Researcher: The surface our binder covers is a largely helical face of a bAvd-like domain-containing protein from the Patescibacteria group, with hydrophobic patches bordered by charged side chains.

The target sequence is: MQGKFDDILSLAFATQKFLPGGEQVLRRNDIVVAMAEPLNSLSLSLSLSLEKASILQRIKEGYLLWVDIVPHIPKGGRYTIGTRIENKFLDLLEQSYLAYFTPREKRAEKISQCILTMDTLKFLVYVAWEGKLITHKQYTLMAPKLDEIGKMFGGWKISLNNPDKKNRSLG

The starting design, an 85-residue helical minibinder, is: PSEKVRELLKGVSGETKRLMLSIVDILLKAFDVLFMLEENGESDPELERNIVTFIQASQKLFSEEENEVFKEVLKQMYRERRAAR

The predicted pose of the binder on its target:
């Protein structure tokens, strides 16, 4: 990460086309106008980058699979455990999204909350299967996705506790 | 800002200082996202390009001397952010 930071800075600060005399004739309104489009572009990029995050993508895939399963759940379970599981997927998605914006010193705590939500979700899906509210085929599609998500949170949390991992692999 | 950052900003006007620190804050958040994705084995070349473009646009707000300060402040604050735990 340090090397990429340095590479980005080298590229961005490469000498190019500074005006003679180094003029800085900008009023506050001119600054707002000049920076509006670059700021909007960066903000959109950040949002799109988070959409591509593999952990968020996996949670989204699990959620959409569950949405496809819900209409096949008997009415007695659909609007109880079916809805509860759907809400847990949404909770997990929101908590995971917020973890990307949490300061490093509190991020491990936020990921631990995600892990608890994930473990609760895995248990509820298991209960739905044991209670015959979802089929064996539906469970075998869902369970590996939930297991993968759990492993990804575990890996993310471990990476925060070992700040030298990237340095060791580079050096 | 740290004592090291305040020393780098010595001689920069109060208005320029506030603008520069605001821009650096935005950039540090963008780097946080980029490198958190890399922690998860992901890369995002489009975010990288937009970070570069944002830095280049920001450089047009500053004189040549102020841009040297901008560069050094960004490097120092990034280092400090990485060291915070």
């Amino acid at each position: 990460m340090q090397g990429k930071f340095d590479d980005i800075l080298s590229l961005a600060f490469a000498t190019q086309k500074f005006l003679p005399g180094g003029e800085q004739v900008l009023r506050r309104n001119d600054i707002v106008v000049a920076m509006a489009e670059p700021l909007n572009s960066l903000s959109l990029s950040l949002s799109l980058s988070l959409e591509k995050a593999s952990i968020l993508q996996r949670i989204k895939e699990g959620y959409l699979l569950w949405v496809d399963i819900v209409p096949h759940i008997p009415k007695g379970g659909r609007y109880t455990i079916g809805t509860r599981i759907e809400n847990k997927f949404l909770d997990l998605l929101e908590q995971s999204y917020l973890a990307y914006f949490t300061p490093r010193e509190k991020r491990a705590e936020k990921i631990s909350q995600c892990i608890l939500t994930m473990d609760t979700l895995k248990f509820l899906v298991y209960v739905a299967w044991e209670g015959k509210l979802i089929t064996h085929k539906q469970y075998t599609l869902m369970a590996p996705k939930l297991d993968e998500i759990g492993k990804m949170f575990g890996g993310w949390k471990i990476s925060l506790n070992n700040p030298d991992k990237k340095n060791r692999s580079l050096g | 800002p740290s004592e090291k950052v305040r020393e780098l900003l010595k001689g920069v006007s109060g208005e320029t200082k506030r603008l520069m620190l605001s821009i650096v804050d935005i950039l540090l958040k963008a780097f946080d996202v980029l490198f958190m994705l890399e922690e998860n084995g992901e890369s995002d070349p489009e975010l990288e390009r937009n970070i570069v473009t944002f830095i280049q646009a920001s450089q047009k707000l500053f004189s040549e001397e102020e841009n040297e300060v901008f560069k050094e402040v960004l490097k120092q604050m990034y280092r400090e952010r990485r060291a915070a735990r």

Modeller: All structures and outcomes here are computed, with none measured by experiment. Each step mutates the current lead, initially the starting design, and is compared with it.

Researcher: In what direction, if any, would Asn40Ile, Glu42Asp, Ser58Met and Arg85His together move binding?

Modeller: Upward, by prediction, making this the current lead. Ile40 trades a hydrogen bond to target Tyr100 for packing against that ring and Trp156. Met58, in helix 3, reaches target Met35 and Pro38, while Asp42 keeps the hydrogen bonds to target Ser54. At the binder's tail, His85 replaces a like-charge encounter with target Arg104 with hydrogen bonds to its backbone and to Glu105. More burial and less repulsion could both help, but the credit is shared.

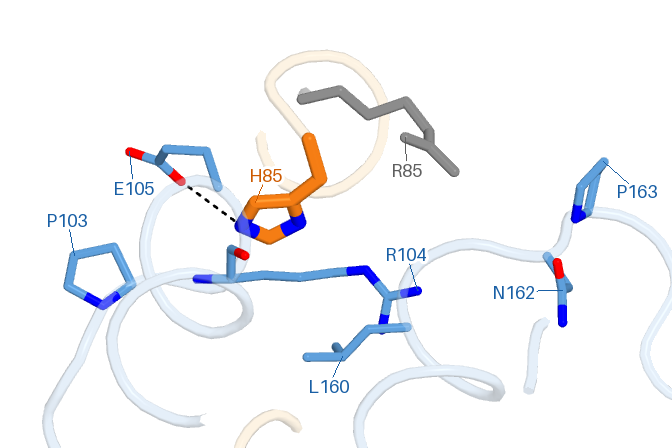
Arg85His near target Arg104 and Glu105, with the old side chain gray, the new one orange and target residues blue. These views use one predicted model apiece and draw its polar contacts as dashes; the text goes by what most predictions agree on, which may be fewer bonds.

Researcher: Is the effect of Glu38Asp on affinity positive, negative, or null?

Modeller: Null, as modelled, so the current lead stays. The shorter acid in helix 2 loses its salt bridge to target Lys4 and rests against Met1. That bridge appears dispensable.

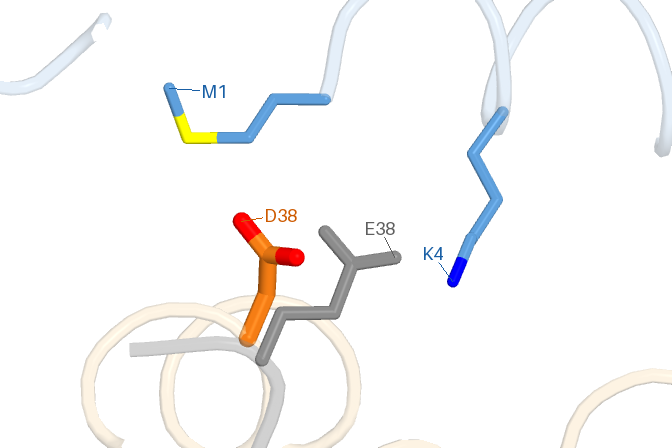
Glu38Asp beside target Met1 and Lys4.

Researcher: Is the variant with Glu64Lys and His85Arg worth pursuing?

Modeller: Not for binding, which is predicted to be unchanged. Lys64, in helix 4, meets target Phe18, whereas the glutamate hardly reached the target. Arg85 gives up the histidine's hydrogen bonds and only grazes target Arg104. The changes may cancel, or neither may matter much. Neither is kept.

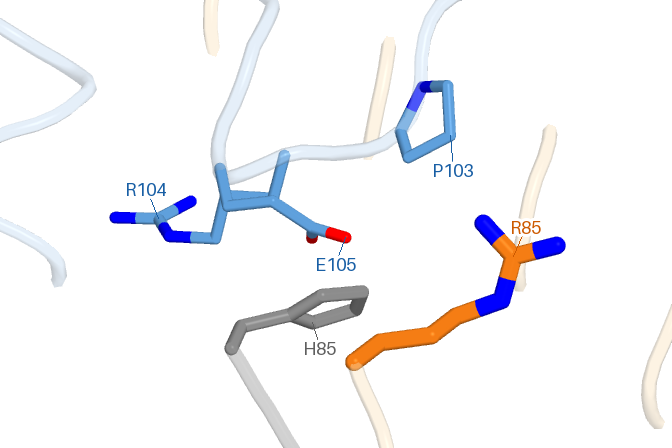
His85Arg near target Pro103, Arg104 and Glu105.

Researcher: Which way would Glu39Lys with Gln59Pro move binding?

Modeller: Neither way; the prediction stays put, as does the current lead. Binder Glu39, in helix 2, forms salt bridges with target Arg104 and Arg107 and a hydrogen bond with Trp156, while lysine finds no lasting partner. Position 59 moves from target Phe13 to Gln16, Lys17 and Phe18. The binder also shifts, so new contacts may offset the lost ones.

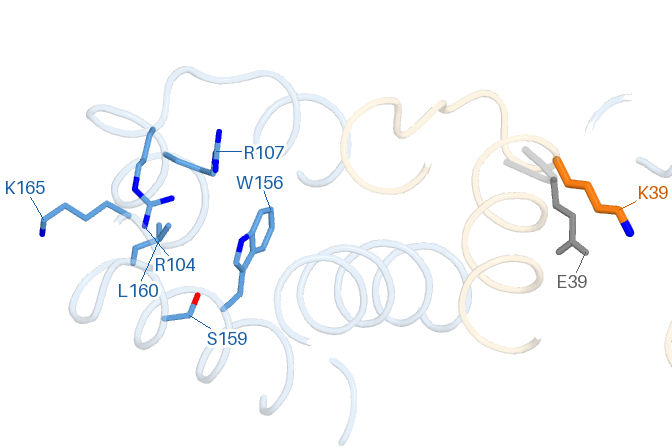
Glu39Lys with target Arg104, Arg107 and Trp156.

Researcher: What is the effect on affinity of Glu38Lys, Glu48Pro, Leu61Ile and Glu64Ala?

Modeller: Null in the predictions, and none carries forward. Binder positions 38 and 48 lose their salt bridges to target Lys4, touching Met1 and Ile8 instead. Ile61 still covers target Ile31 and Met35, and Ala64 makes no lasting contact. Pairing with Lys4 again looks optional.

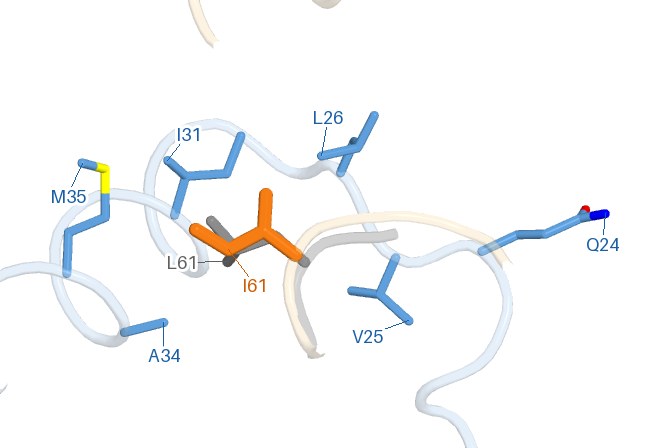
Leu61Ile beside target Ile31, Ala34 and Met35.

Researcher: Is the variant with Met36Val and Val52Ile worth pursuing?

Modeller: Yes, it is predicted to bind better and becomes the current lead. Val36, in helix 2, keeps target Tyr100 and Arg107 and adds Trp156. Ile52, in helix 3, keeps target Leu11 and Ala12 and adds Ile8. Binder Val33 also gains target Tyr100 and Phe101. These branched hydrophobic side chains probably fit more snugly, though their contributions cannot be separated.

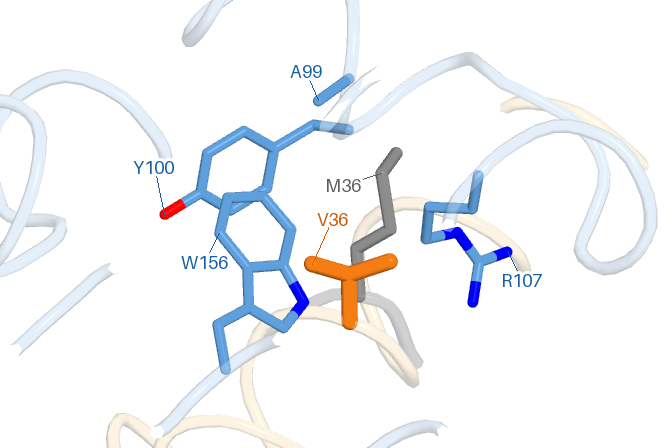
Met36Val among target Tyr100, Arg107 and Trp156.

Researcher: In what direction would His85Arg alone move binding?

Modeller: No direction, as computed, so histidine stays. In the current lead it lies against target Glu105, and arginine loses that contact. This suggests the tail contributes little, and that the opening step's gain owes more to its other mutations.

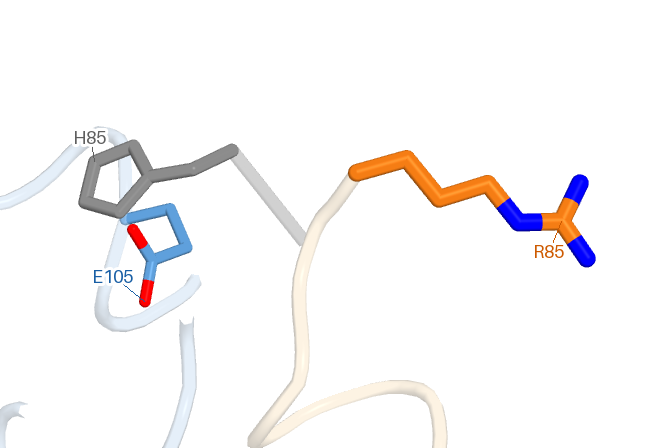
His85Arg near target Glu105.

Researcher: Is the effect of Ile40Met with Gln59Asn positive, negative, or null?

Modeller: Positive for predicted affinity, giving a new current lead. Binder position 40 goes from touching target Ile55 and Trp156 to touching Tyr100 and Trp156. Asn59 preserves the hydrogen bond to target Ala12's backbone and the contact with Phe13. Flexible methionine may settle well against the aromatic rings, but neither mutation is tested alone.

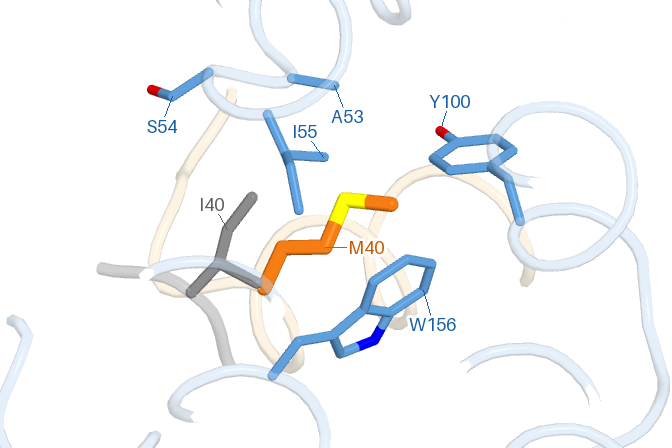
Ile40Met with target Ile55, Tyr100 and Trp156.

Researcher: Is a variant carrying Glu38Gln, Leu74Met, Lys75Glu and Tyr78Leu worth pursuing?

Modeller: No, it is predicted to bind far worse and is dropped. Gln38 exchanges the bridge to target Lys4 for contact with Met1. In helix 4, Met74 and Glu75 largely release target Leu9, and Leu78 leaves Phe5. Since earlier steps tolerate losing that bridge, the loosened helix 4 is the likelier cause.

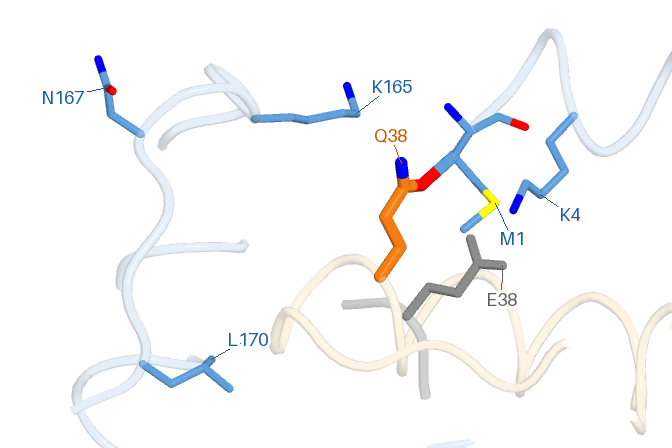
Glu38Gln near target Met1 and Lys4.

Researcher: Which way would Tyr78Arg move binding?

Modeller: Upward in the model, and it joins the current lead. Arginine lies against target Phe5 as tyrosine does, and both its long aliphatic stem and its charged tip can suit an aromatic neighbour. The binder shifts, bringing its Glu15 and Leu19 onto target Val32. The gain may come from that repositioning, since the local contact alone doesn't explain it.

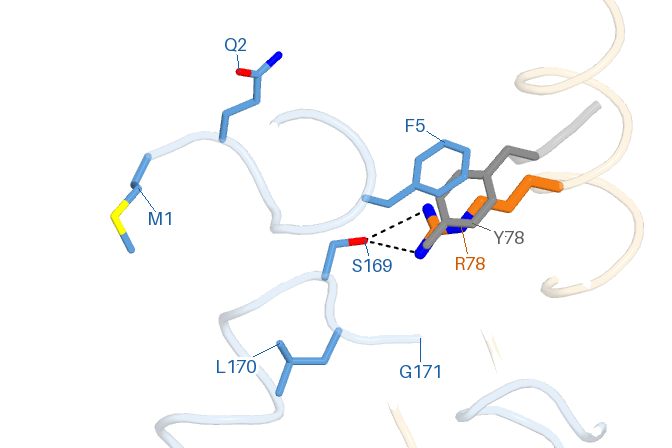
Tyr78Arg beside target Phe5.

Researcher: What is the effect of Val33Ala on affinity?

Modeller: Negative, by prediction, so valine stays. From helix 2 it nestles among target Leu46, Leu50, Tyr100 and Phe101, with a backbone hydrogen bond to Tyr100. Alanine only brushes this pocket and loses the bond, probably leaving hydrophobic space unfilled.

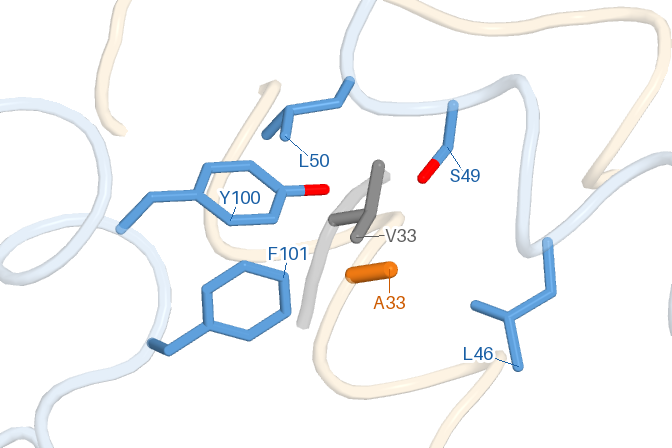
Val33Ala among target Leu46, Leu50, Tyr100 and Phe101.

Researcher: Is the variant with Ile52Trp and Phe62Met worth pursuing?

Modeller: No, its modelled binding is far worse, and the current lead stands. Trp52 retains target Leu11 and Ala12 but loses Ile8. Met62, in the loop after helix 3, loses phenylalanine's contact with target Ile31. Tryptophan may be too bulky for a site that accepts valine and isoleucine, but either mutation could be responsible.

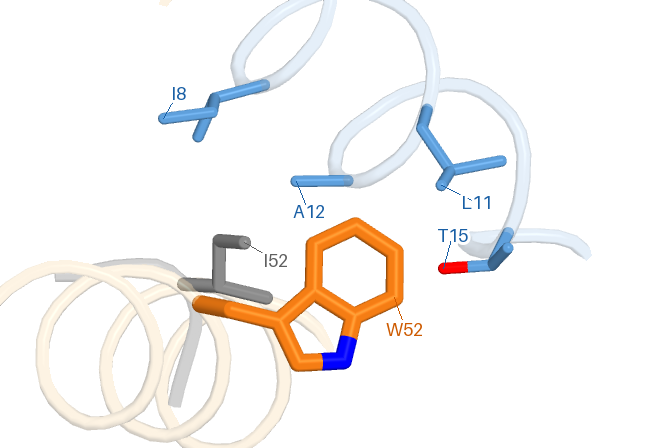
Ile52Trp beside target Ile8, Leu11 and Ala12.

Researcher: In what direction would Glu39Ser move binding?

Modeller: Sharply downward, as predicted, so glutamate stays. Short, neutral serine loses the salt bridges to target Arg104 and Arg107 and the hydrogen bonds to Trp156 and Lys165, and the binder shifts. Glutamate's charge and reach seem important in this design. The earlier tolerance of lysine comes with Gln59Pro and a different lead, so the dependence may vary with context.

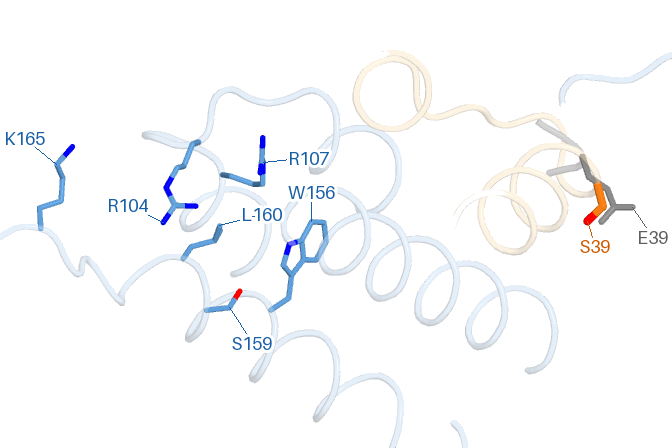
Glu39Ser with target Arg104, Arg107, Trp156 and Lys165.

Researcher: Is the effect of Asp44Glu positive, negative, or null?

Modeller: Null for computed affinity, and aspartate is retained. In the loop between helices 2 and 3, either acid forms a salt bridge with target Lys52, though the hydrogen bond to Ser49 becomes a simple contact. A flexible lysine partner can probably accommodate both lengths.

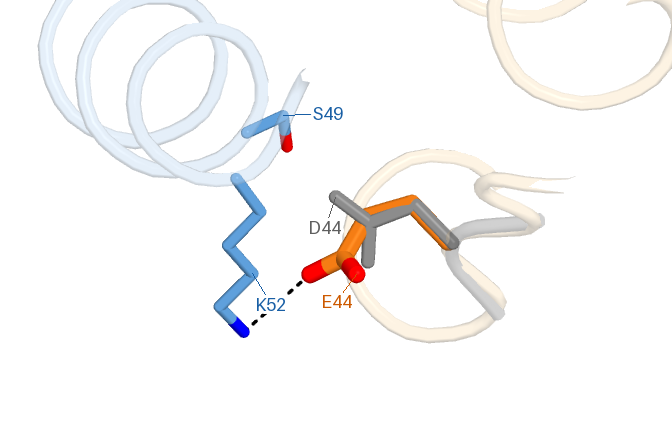
Asp44Glu beside target Ser49 and Lys52.

Researcher: Is a variant with Leu27His, Phe35Met, Glu39Asp and Ile55Ser worth pursuing?

Modeller: No, it is expected to bind far worse and is set aside. Asp39 pairs with target Arg168 instead of Arg104 and Arg107, suggesting that charge cannot replace reach. Met35, in the binder's helix 2, keeps target Lys4 but loses Phe5 and Leu170. Ser55, in helix 3, largely abandons target Ala12 and Phe13, and His27 loses a marginal contact with target Leu42. No single mutation can be blamed.

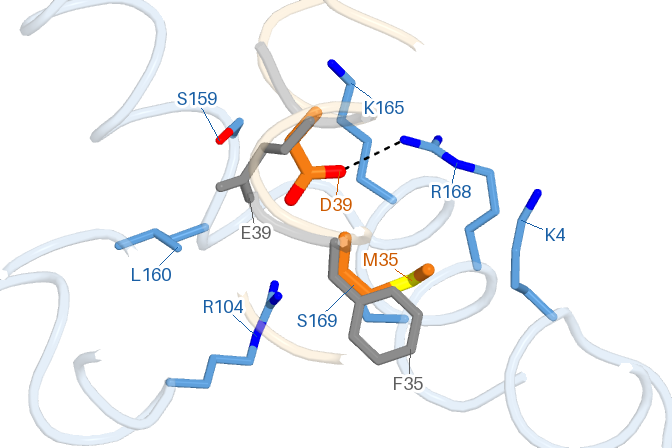
Glu39Asp and Phe35Met near target Lys4, Arg104 and Arg168.

Researcher: Which way would Ile23Thr, Leu37Lys, Arg78Gln and Arg81Asn move binding?

Modeller: Downward in the predictions, so none is kept. In helix 2, Thr23 scarcely reaches target Met35, and Lys37 hydrogen-bonds to target Ser49 but gives up packing on Ala53 and Tyr100. In helix 4, Gln78 still touches target Phe5, while Asn81 loses hydrogen bonds to Phe101 and Lys106. The new polar contacts apparently fail to repay these combined losses.

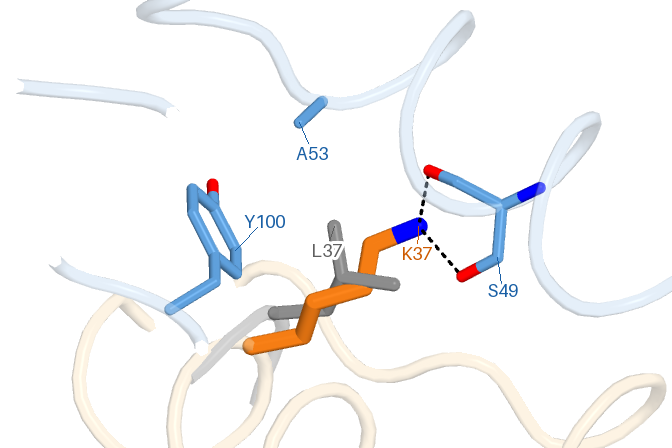
Leu37Lys near target Ser49, Ala53 and Tyr100.

Researcher: Which design is best overall?

Modeller: The lead that gains Tyr78Arg, with a confidently modelled interface and far better predicted binding than the start. It also carries Met36Val, Asn40Met, Glu42Asp, Val52Ile, Ser58Met, Gln59Asn and Arg85His.

Its sequence is: PSEKVRELLKGVSGETKRLMLSIVDILLKAFDVLFVLEEMGDSDPELERNIITFIQAMNKLFSEEENEVFKEVLKQMRRERRAAH

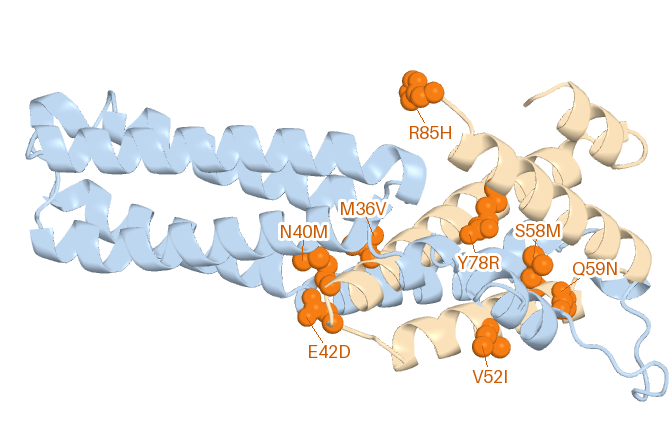
The final complex, with the target pale blue, the binder pale orange and side chains that differ from the start as orange spheres.

Researcher: What does this target want from a binder?

Modeller: The predictions favor close hydrophobic packing with a well-placed acid. Single mutations support Val33 filling the pocket by target Leu46 and Tyr100, Glu39 reaching target Arg104 and Arg107, and Arg78 beside target Phe5.

Grouped mutations give less certain support to binder Val36 and Met40 against target Trp156, Ile52 against target Ile8, and Met58 against target Met35. They also favor keeping the binder's hydrophobic Phe35, Leu37, Ile55, Phe62 and Leu74. Binder positions 38, 44, 48, 64 and 85 look more forgiving.

For predicted binding, avoid shrinking Val33 or shortening Glu39, and be wary of tryptophan at binder position 52, polar replacements in the hydrophobic patches, and anything that loosens helix 4 from target Phe5 and Leu9.